Designing a minibinder against a bacterial Cys-tRNA(Pro)/Cys-tRNA(Cys) deacylase

A surface that mixes positive charge with exposed hydrocarbon poses a double problem: a binder must cover the nonpolar patches without stripping water from charges it cannot pair. The site on this bacterial Cys-tRNA(Pro)/Cys-tRNA(Cys) deacylase is such a surface, approached here by an 84-residue helical minibinder. Every structure and binding outcome below is computed, not measured.

Target sequence: MGKKQKTNAVRILEQQKISFDLIEYDLSGDQVDGVTVANKIGYPVFVVYKTLLVTAGTNKYFVCIIPVDKELDLKSVAKVVGEKKVELLSLKDLLPTTGYIRGGCSPIGMKKLFPTIIDESAQNLDYIIVSGGKIGLQVKLAVPNLLKMTKGKLTSISKKKSD

Starting binder: SLYKGLSPEEKEEAKEEIREEAKDNMKLLAKIFKQQYKELEKEVKGMSKKERKEAYRSFYRQARKDVRILKKIFREHLEAVDRQ

Modelled complex:
């Protein structure tokens, strides 16, 4: 049922006995952005979150989890993490930093536990959906469990996408 | 700690799962390279012959690096099973 969909994220969830649902979606089509993922898995866009990394320089990385239909507010992130400036991690650096291929970056099971911020929009959700660590794989779990697993904190770090 | 307490048979099962995951990730990485290559073909149409050659060389250099990194990641996962 989900035996062959083992990623580091799934292994950690199972080892820690966290209740979660594994959701697969078909990879057909040219573009797979987060809103498209929400539509493919049949969940409201506002429960589907993407995982982005920012850097404040050498070996200073922060994980940011925001709704798939929002943009990261880099100034808010810098303030929250106590840095003068942060910038999105280059896509070429994502794999060596996190251990995940772009499009399959889970906040769970990265190479290291990085400081993690979850957008405060997640505060009152019954559940959150994030990458399961592989393109085509999502995990659905309770927000308190994601916070516990990532040692994360809830803060406003997203903004509306530019038109 | 992730593989703590596994029997020898359970460790071999975990390694097989990691090998299957590695194969799946290689296939997905190949799909990403295919898409990037299609975009590169569009970008190079306006370039000189010399610029096109360098653009393709840079693409393949990054692609080879990504493959090496992915293999290293899964080798480290396999080693973690044996160390625990």
């Amino acid at each position: 049922m989900g035996k062959k969909q083992k990623t580091n994220a799934v292994r950690i969830l199972e080892q820690q006995k966290i209740s979660f649902d594994l959701i697969e979606y078909d990879l057909s089509g040219d573009q797979v952005d987060g809103v498209t993922v929400a539509n493919k898995i049949g969940y409201p866009v506002f429960v589907v979150y993407k995982t982005l990394l920012v850097t404040a320089g050498t070996n200073k990385y922060f994980v940011c989890i925001i709704p798939v239909d929002k943009e990261l507010d880099l100034k808010s992130v810098a303030k929250v993490v106590g840095e003068k400036k942060v910038e999105l991690l280059s896509l070429k650096d994502l794999l060596p930093t996190t251990g995940y291929i772009r499009g399959g970056c889970s906040p769970i099971g990265m190479k290291k536990l990085f400081p993690t911020i979850i957008d405060e929009s997640a505060q009152n959700l019954d559940y959150i959906i994030v990458s399961g660590g592989k393109i085509g794989l999502q995990v659905k779990l309770a927000v308190p469990n994601l916070l516990k697993m990532t040692k994360g904190k809830l803060t406003s770090i997203s903004k509306k996408k530019s038109d | 700690s992730l593989y703590k307490g596994l029997s020898p048979e359970e460790k071999e099962e975990a390694k097989e799962e990691i090998r299957e995951e590695a194969k799946d990730n290689m296939k997905l990485l190949a799909k990403i390279f295919k898409q990037q290559y299609k975009e590169l073909e569009k970008e190079v149409k306006g370039m000189s012959k010399k610029e096109r050659k360098e653009a393709y060389r840079s693409f393949y250099r990054q692609a080879r690096k990504d493959v090496r990194i992915l293999k290293k990641i899964f080798r480290e996962h396999l080693e973690a099973v044996d160390r625990q």

Initially, the binder's opening loop lies against target R11, I12 and Q15. Its first helix runs past target K6, R11, I101, K134 and I135, and its second covers target L95, P96 and G99. Each step edits the parent, the best design so far.

The first step makes E21->D and D24->F. Binder E21 touches target K6 and T7 and forms a salt bridge with R11, while binder D24 pairs with target K134. These edits are expected to weaken the complex, and no reliable pose emerges. Phenylalanine cannot pair with lysine, a plausible cost, though neither edit is tested alone.

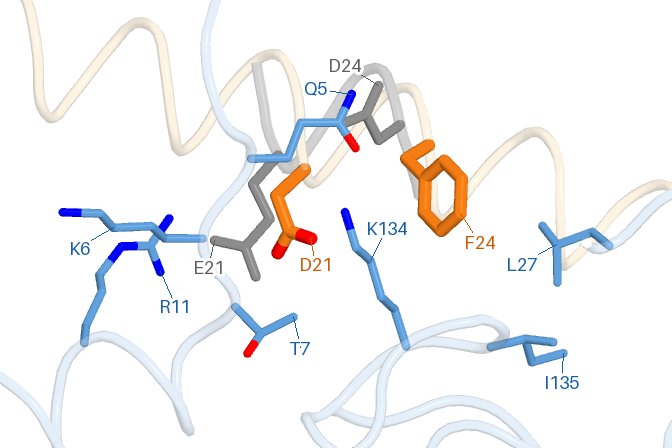
E21->D and D24->F near target K6, R11 and K134, with old side chains gray, new ones orange and target residues blue. These views use one predicted model apiece and draw its polar contacts as dashes; only those that persist from model to model count as bonds in the text.

Next, I69->V and I73->V trim the second helix, where I69 rests against target L95 and P96, and I73 against L95 and G99. With these edits, the predicted association improves, and the variant becomes the parent. V69 keeps its partners and V73 retains only G99. Binder I32 and D66 now reach target R102, and binder H77 meets target N8, although contacts from binder S1 and L28 are lost. Smaller side chains may let the helix settle differently.

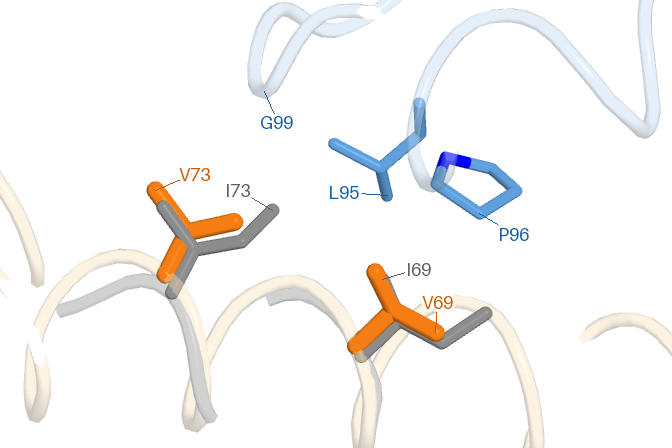
I69->V and I73->V beside target L95, P96 and G99.

The following step combines K65->R, at a position without a steady partner, and H77->Q, which touches target N8. Computed affinity stands below the parent's. The binder has no dependable placement, so loss of the histidine contact is only a possible cause.

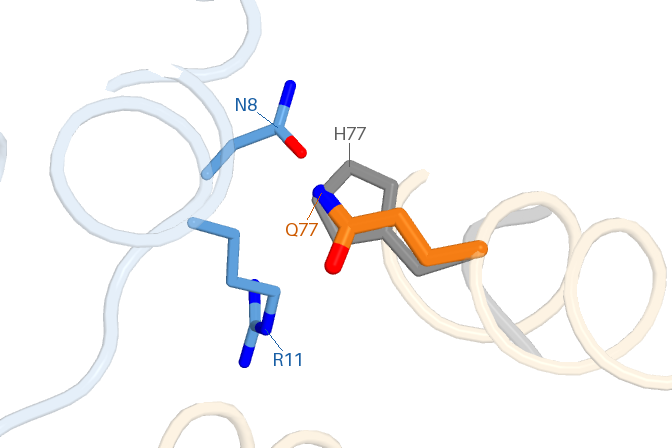
H77->Q near target N8 and R11.

E20->D and D24->E then exchange acid lengths. Binder E20 has no regular partner, whereas D24 now bridges to target K3 and K134. Given these edits, the binder is predicted to bind worse, and its pose is uncertain. Charge is conserved, so reach or helix stability may be responsible.

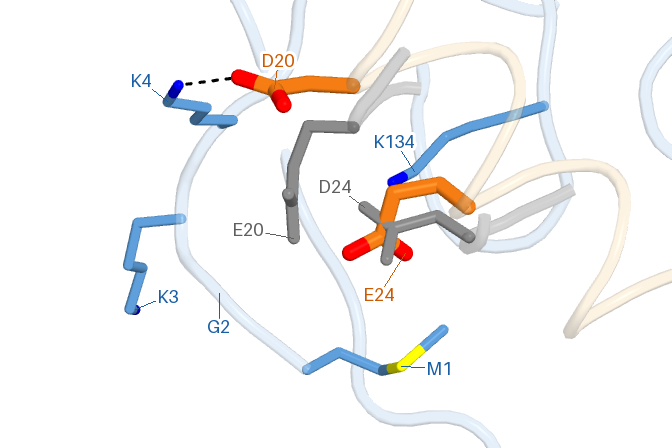
E20->D and D24->E near target K3, K4 and K134.

E21->D returns with Q62->D, shortening the acid beside target K6, T7 and R11 and charging a position that grazes target K92. The pair is expected to leave the complex about as strong, and the parent stays. D21 bridges to target R11 and K134 but leaves K6 and T7; D62 finds no lasting partner. Either acid seems workable at 21, which shifts suspicion in the first step toward D24->F.

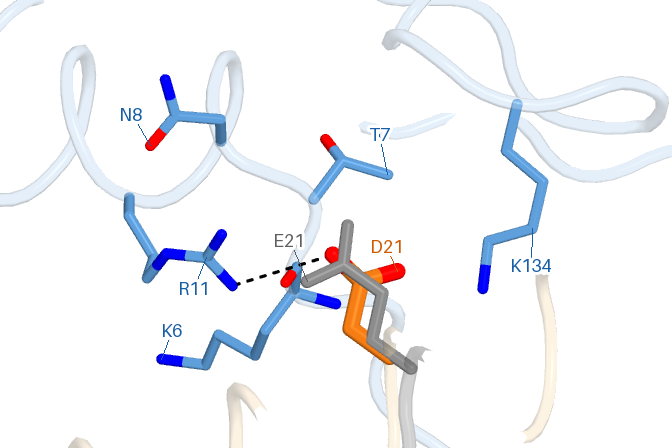
E21->D among target K6, T7, R11 and K134.

Another step joins Y3->E with D24->E. Binder Y3 only brushes target R11, and D24 pairs with target K3 and K134. The modelled association deteriorates sharply, leaving no trustworthy pose. An acid placed near arginine is evidently not enough to offset whatever these edits disturb.

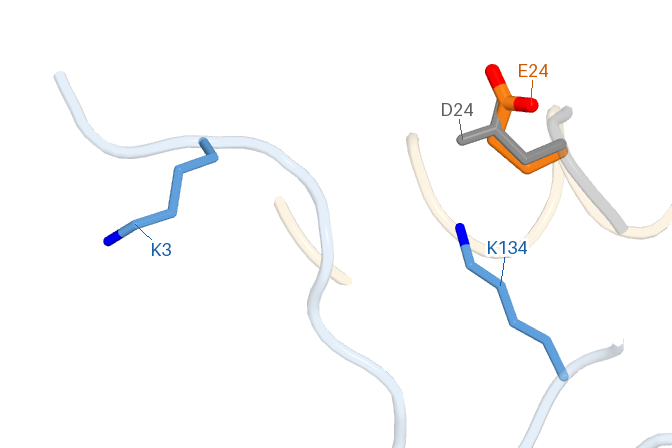
D24->E beside target K3 and K134.

L2->D and Q62->Y follow. Binder L2 nestles against target R11, I12 and Q15, while Q62 is marginal to target K92. Predicted affinity falls below the parent's, and the arrangement is unresolved. Aspartate would be a poor substitute for leucine against target I12, though the tyrosine may contribute.

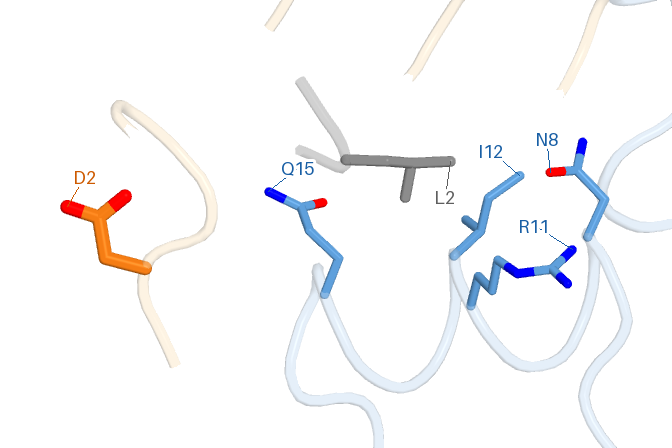
L2->D near target R11, I12 and Q15, overlaid on the parent's pose.

Y3->F removes a hydroxyl from the ring skimming target R11, while D24->E again lengthens the partner of target K3 and K134. So edited, the binder is expected to bind far worse, with no credible pose. D24->E has now accompanied setbacks with different companions, suggesting that this position prefers the shorter acid.

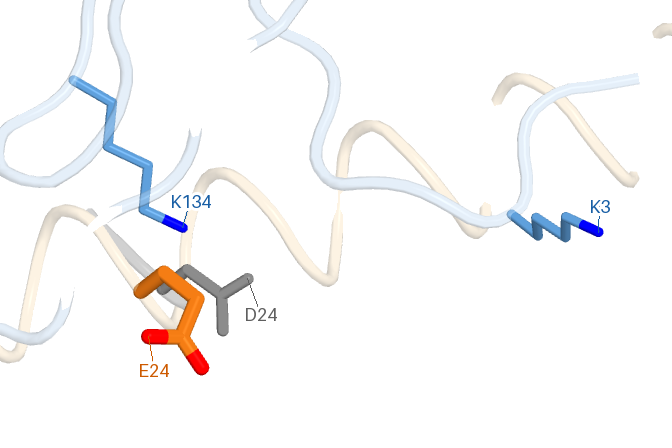
D24->E with target K3 and K134.

The next edits are E17->R and L70->V, where binder E17 touches target K6 and binder L70 touches target L95. They are expected to weaken the complex greatly, and no placement is convincing. Arginine may repel the lysine, valine may fall short of the leucine, or both.

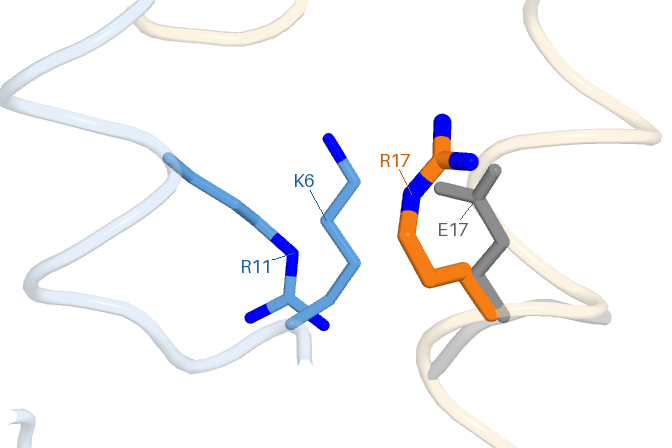
E17->R near target K6 and R11, overlaid on the parent's pose.

E21->T and L28->I alter the partner of target K6, T7 and R11 and a leucine lying against target K134. The computed association deteriorates markedly, without a settled pose. Threonine cannot keep the salt bridge, and both replacements branch close to the backbone, which may strain the helix.

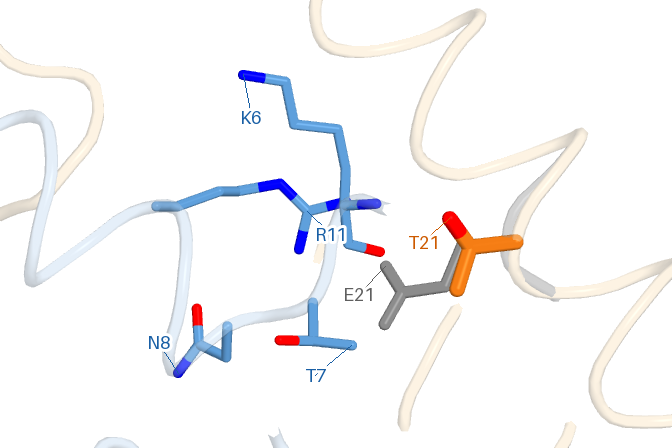
E21->T near target K6, T7 and R11, overlaid on the parent's pose.

In the opening loop, S1->Q changes a residue just reaching target Q15, and L2->N changes the one against R11, I12 and Q15. Predicted affinity stands far below the parent's, and the pose is indeterminate. As with L2->D, a polar group replaces leucine, hinting that its nonpolar surface matters.

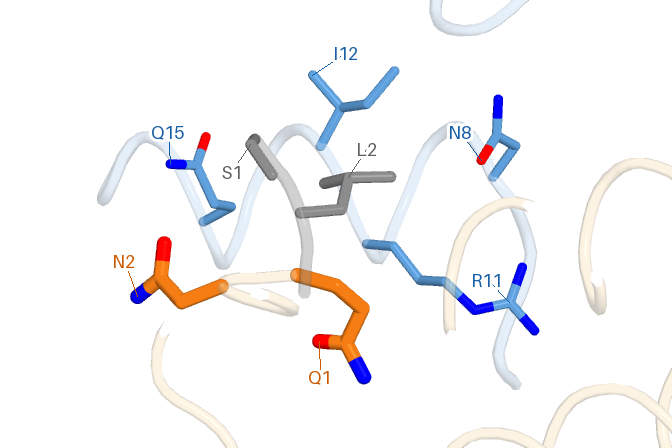
S1->Q and L2->N near target R11, I12 and Q15, overlaid on the parent's pose.

Further along the first helix come Q36->D and E43->K. Binder Q36 lightly touches target R102, and E43 has no consistent contact. With these edits, the binder is predicted to bind far better, and it becomes the parent. D36 forms a salt bridge with target R102 as binder D66 gives one up; binder Q35 meets target Q31, and binder H77 leaves target N8. The new charge pair is the likeliest reason, although K43, still without a partner, could act indirectly.

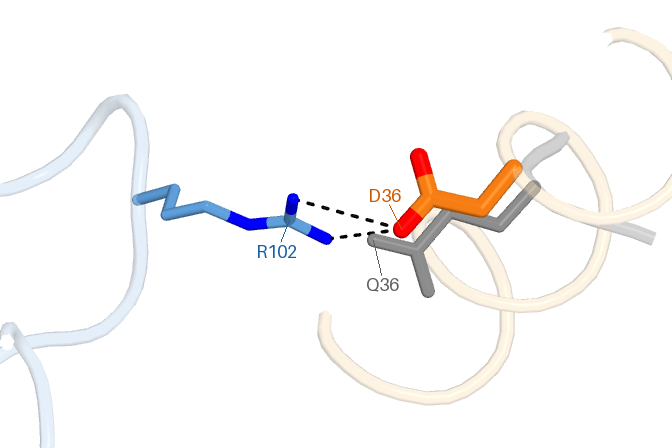
Q36->D beside target R102.

E17->M and E76->Q each remove an acid, one touching target K6 and the other grazing target K111. They are expected to weaken the complex severely. Yet M17 still touches K6, Q76 loses only a faint contact, and binder Y3 gains a hydrogen bond to target R11. The contacts explain little; reduced attraction to a basic surface is one possibility.

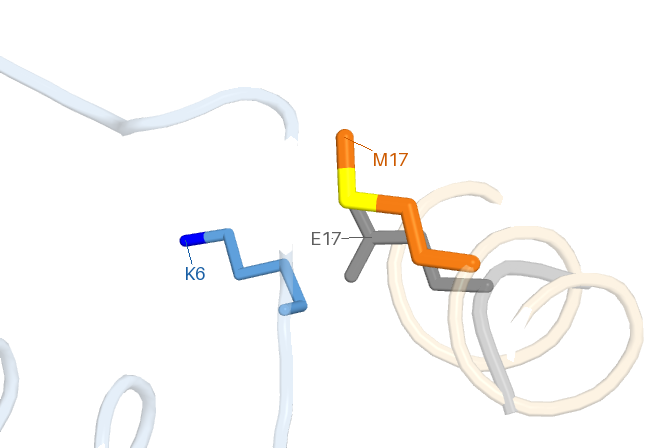
E17->M beside target K6.

N25->Q and K31->R come next. Binder N25 makes scant contact with target I101, while K31 hydrogen-bonds to the backbone of target L27. The predicted association improves, giving a new parent. Q25 bonds to the backbone of target G133 and leans on K134. R31 bonds to the backbones of target L27 and G29 and rests against L27. Binder I32 also regains target I101, and binder H77 regains target N8. Longer reach and additional hydrogen-bond donors plausibly suit these loops, but the credit cannot be divided.

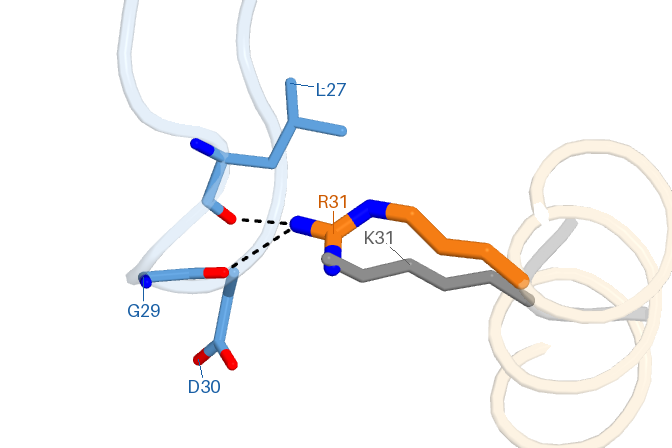
K31->R beside target L27, G29 and D30.

E21->A and D36->N neutralize the acids paired with target R11 and R102, respectively. Computed affinity stands far below the parent's, with no well-defined pose. Losing both salt bridges is the natural explanation, their separate shares unknown.

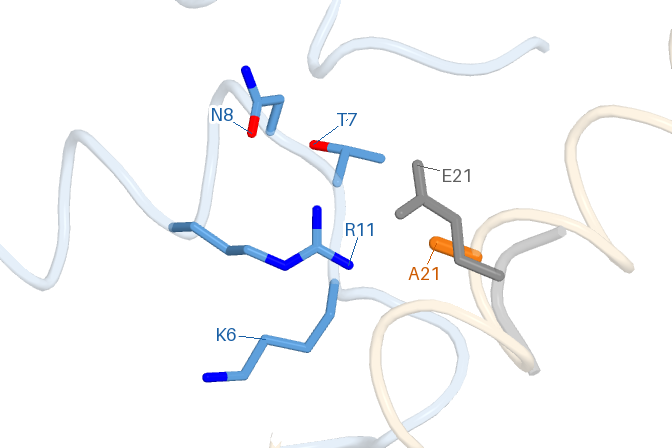
E21->A near target K6, T7 and R11, overlaid on the parent's pose.

L2->T and E21->S replace the leucine against target R11, I12 and Q15 and the acid against K6, T7 and R11. Given these edits, the binder is expected to bind worse. T2 holds no steady contact, and S21 merely skims target K3, K4, K6 and T7. Binder I18 moves against target R11, apparently an inadequate replacement for the lost packing and salt bridge.

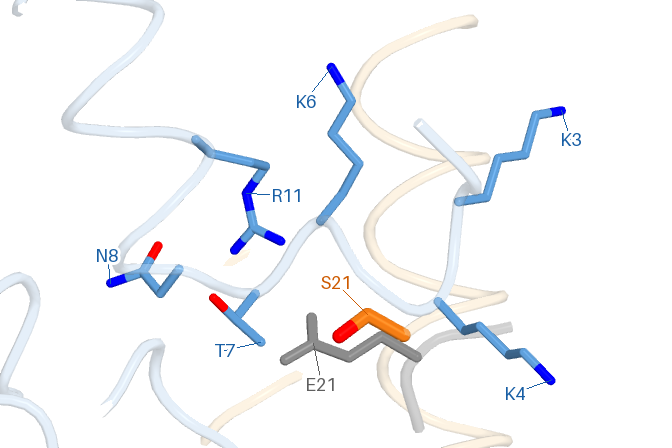
E21->S among target K3, K4, K6, T7 and R11.

The best design overall carries N25->Q, K31->R, Q36->D, E43->K, I69->V and I73->V. It is predicted to bind far better than the start, through a confidently modelled interface.

Final binder: SLYKGLSPEEKEEAKEEIREEAKDQMKLLARIFKQDYKELEKKVKGMSKKERKEAYRSFYRQARKDVRVLKKVFREHLEAVDRQ

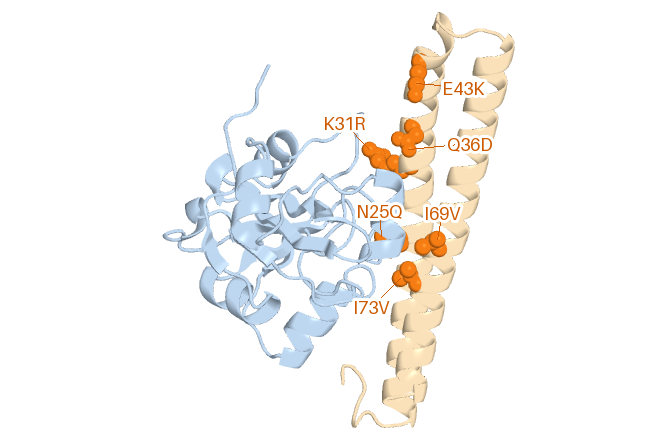
The final complex, target pale blue and binder pale orange, with side chains that differ from the start as orange spheres.

For this target, the predictions favor acids facing its basic residues: binder E17 near target K6, glutamate or perhaps aspartate at 21 for R11, and aspartates at 24 for K134 and at 36 for R102. They favor binder Q25 and R31 as hydrogen-bond donors to the target's loop backbones. Nonpolar side chains complete the interface, with binder L2 against target I12, binder L28 and I32 over target I135, and binder V69, L70 and V73 across target L95, P96, G99 and I101. Since edits always came in pairs, each preference remains an inference. The predictions argue against polar residues at binder position 2, lengthening the acid at 24, and removing the negative charge at 17, 21, 24 or 36.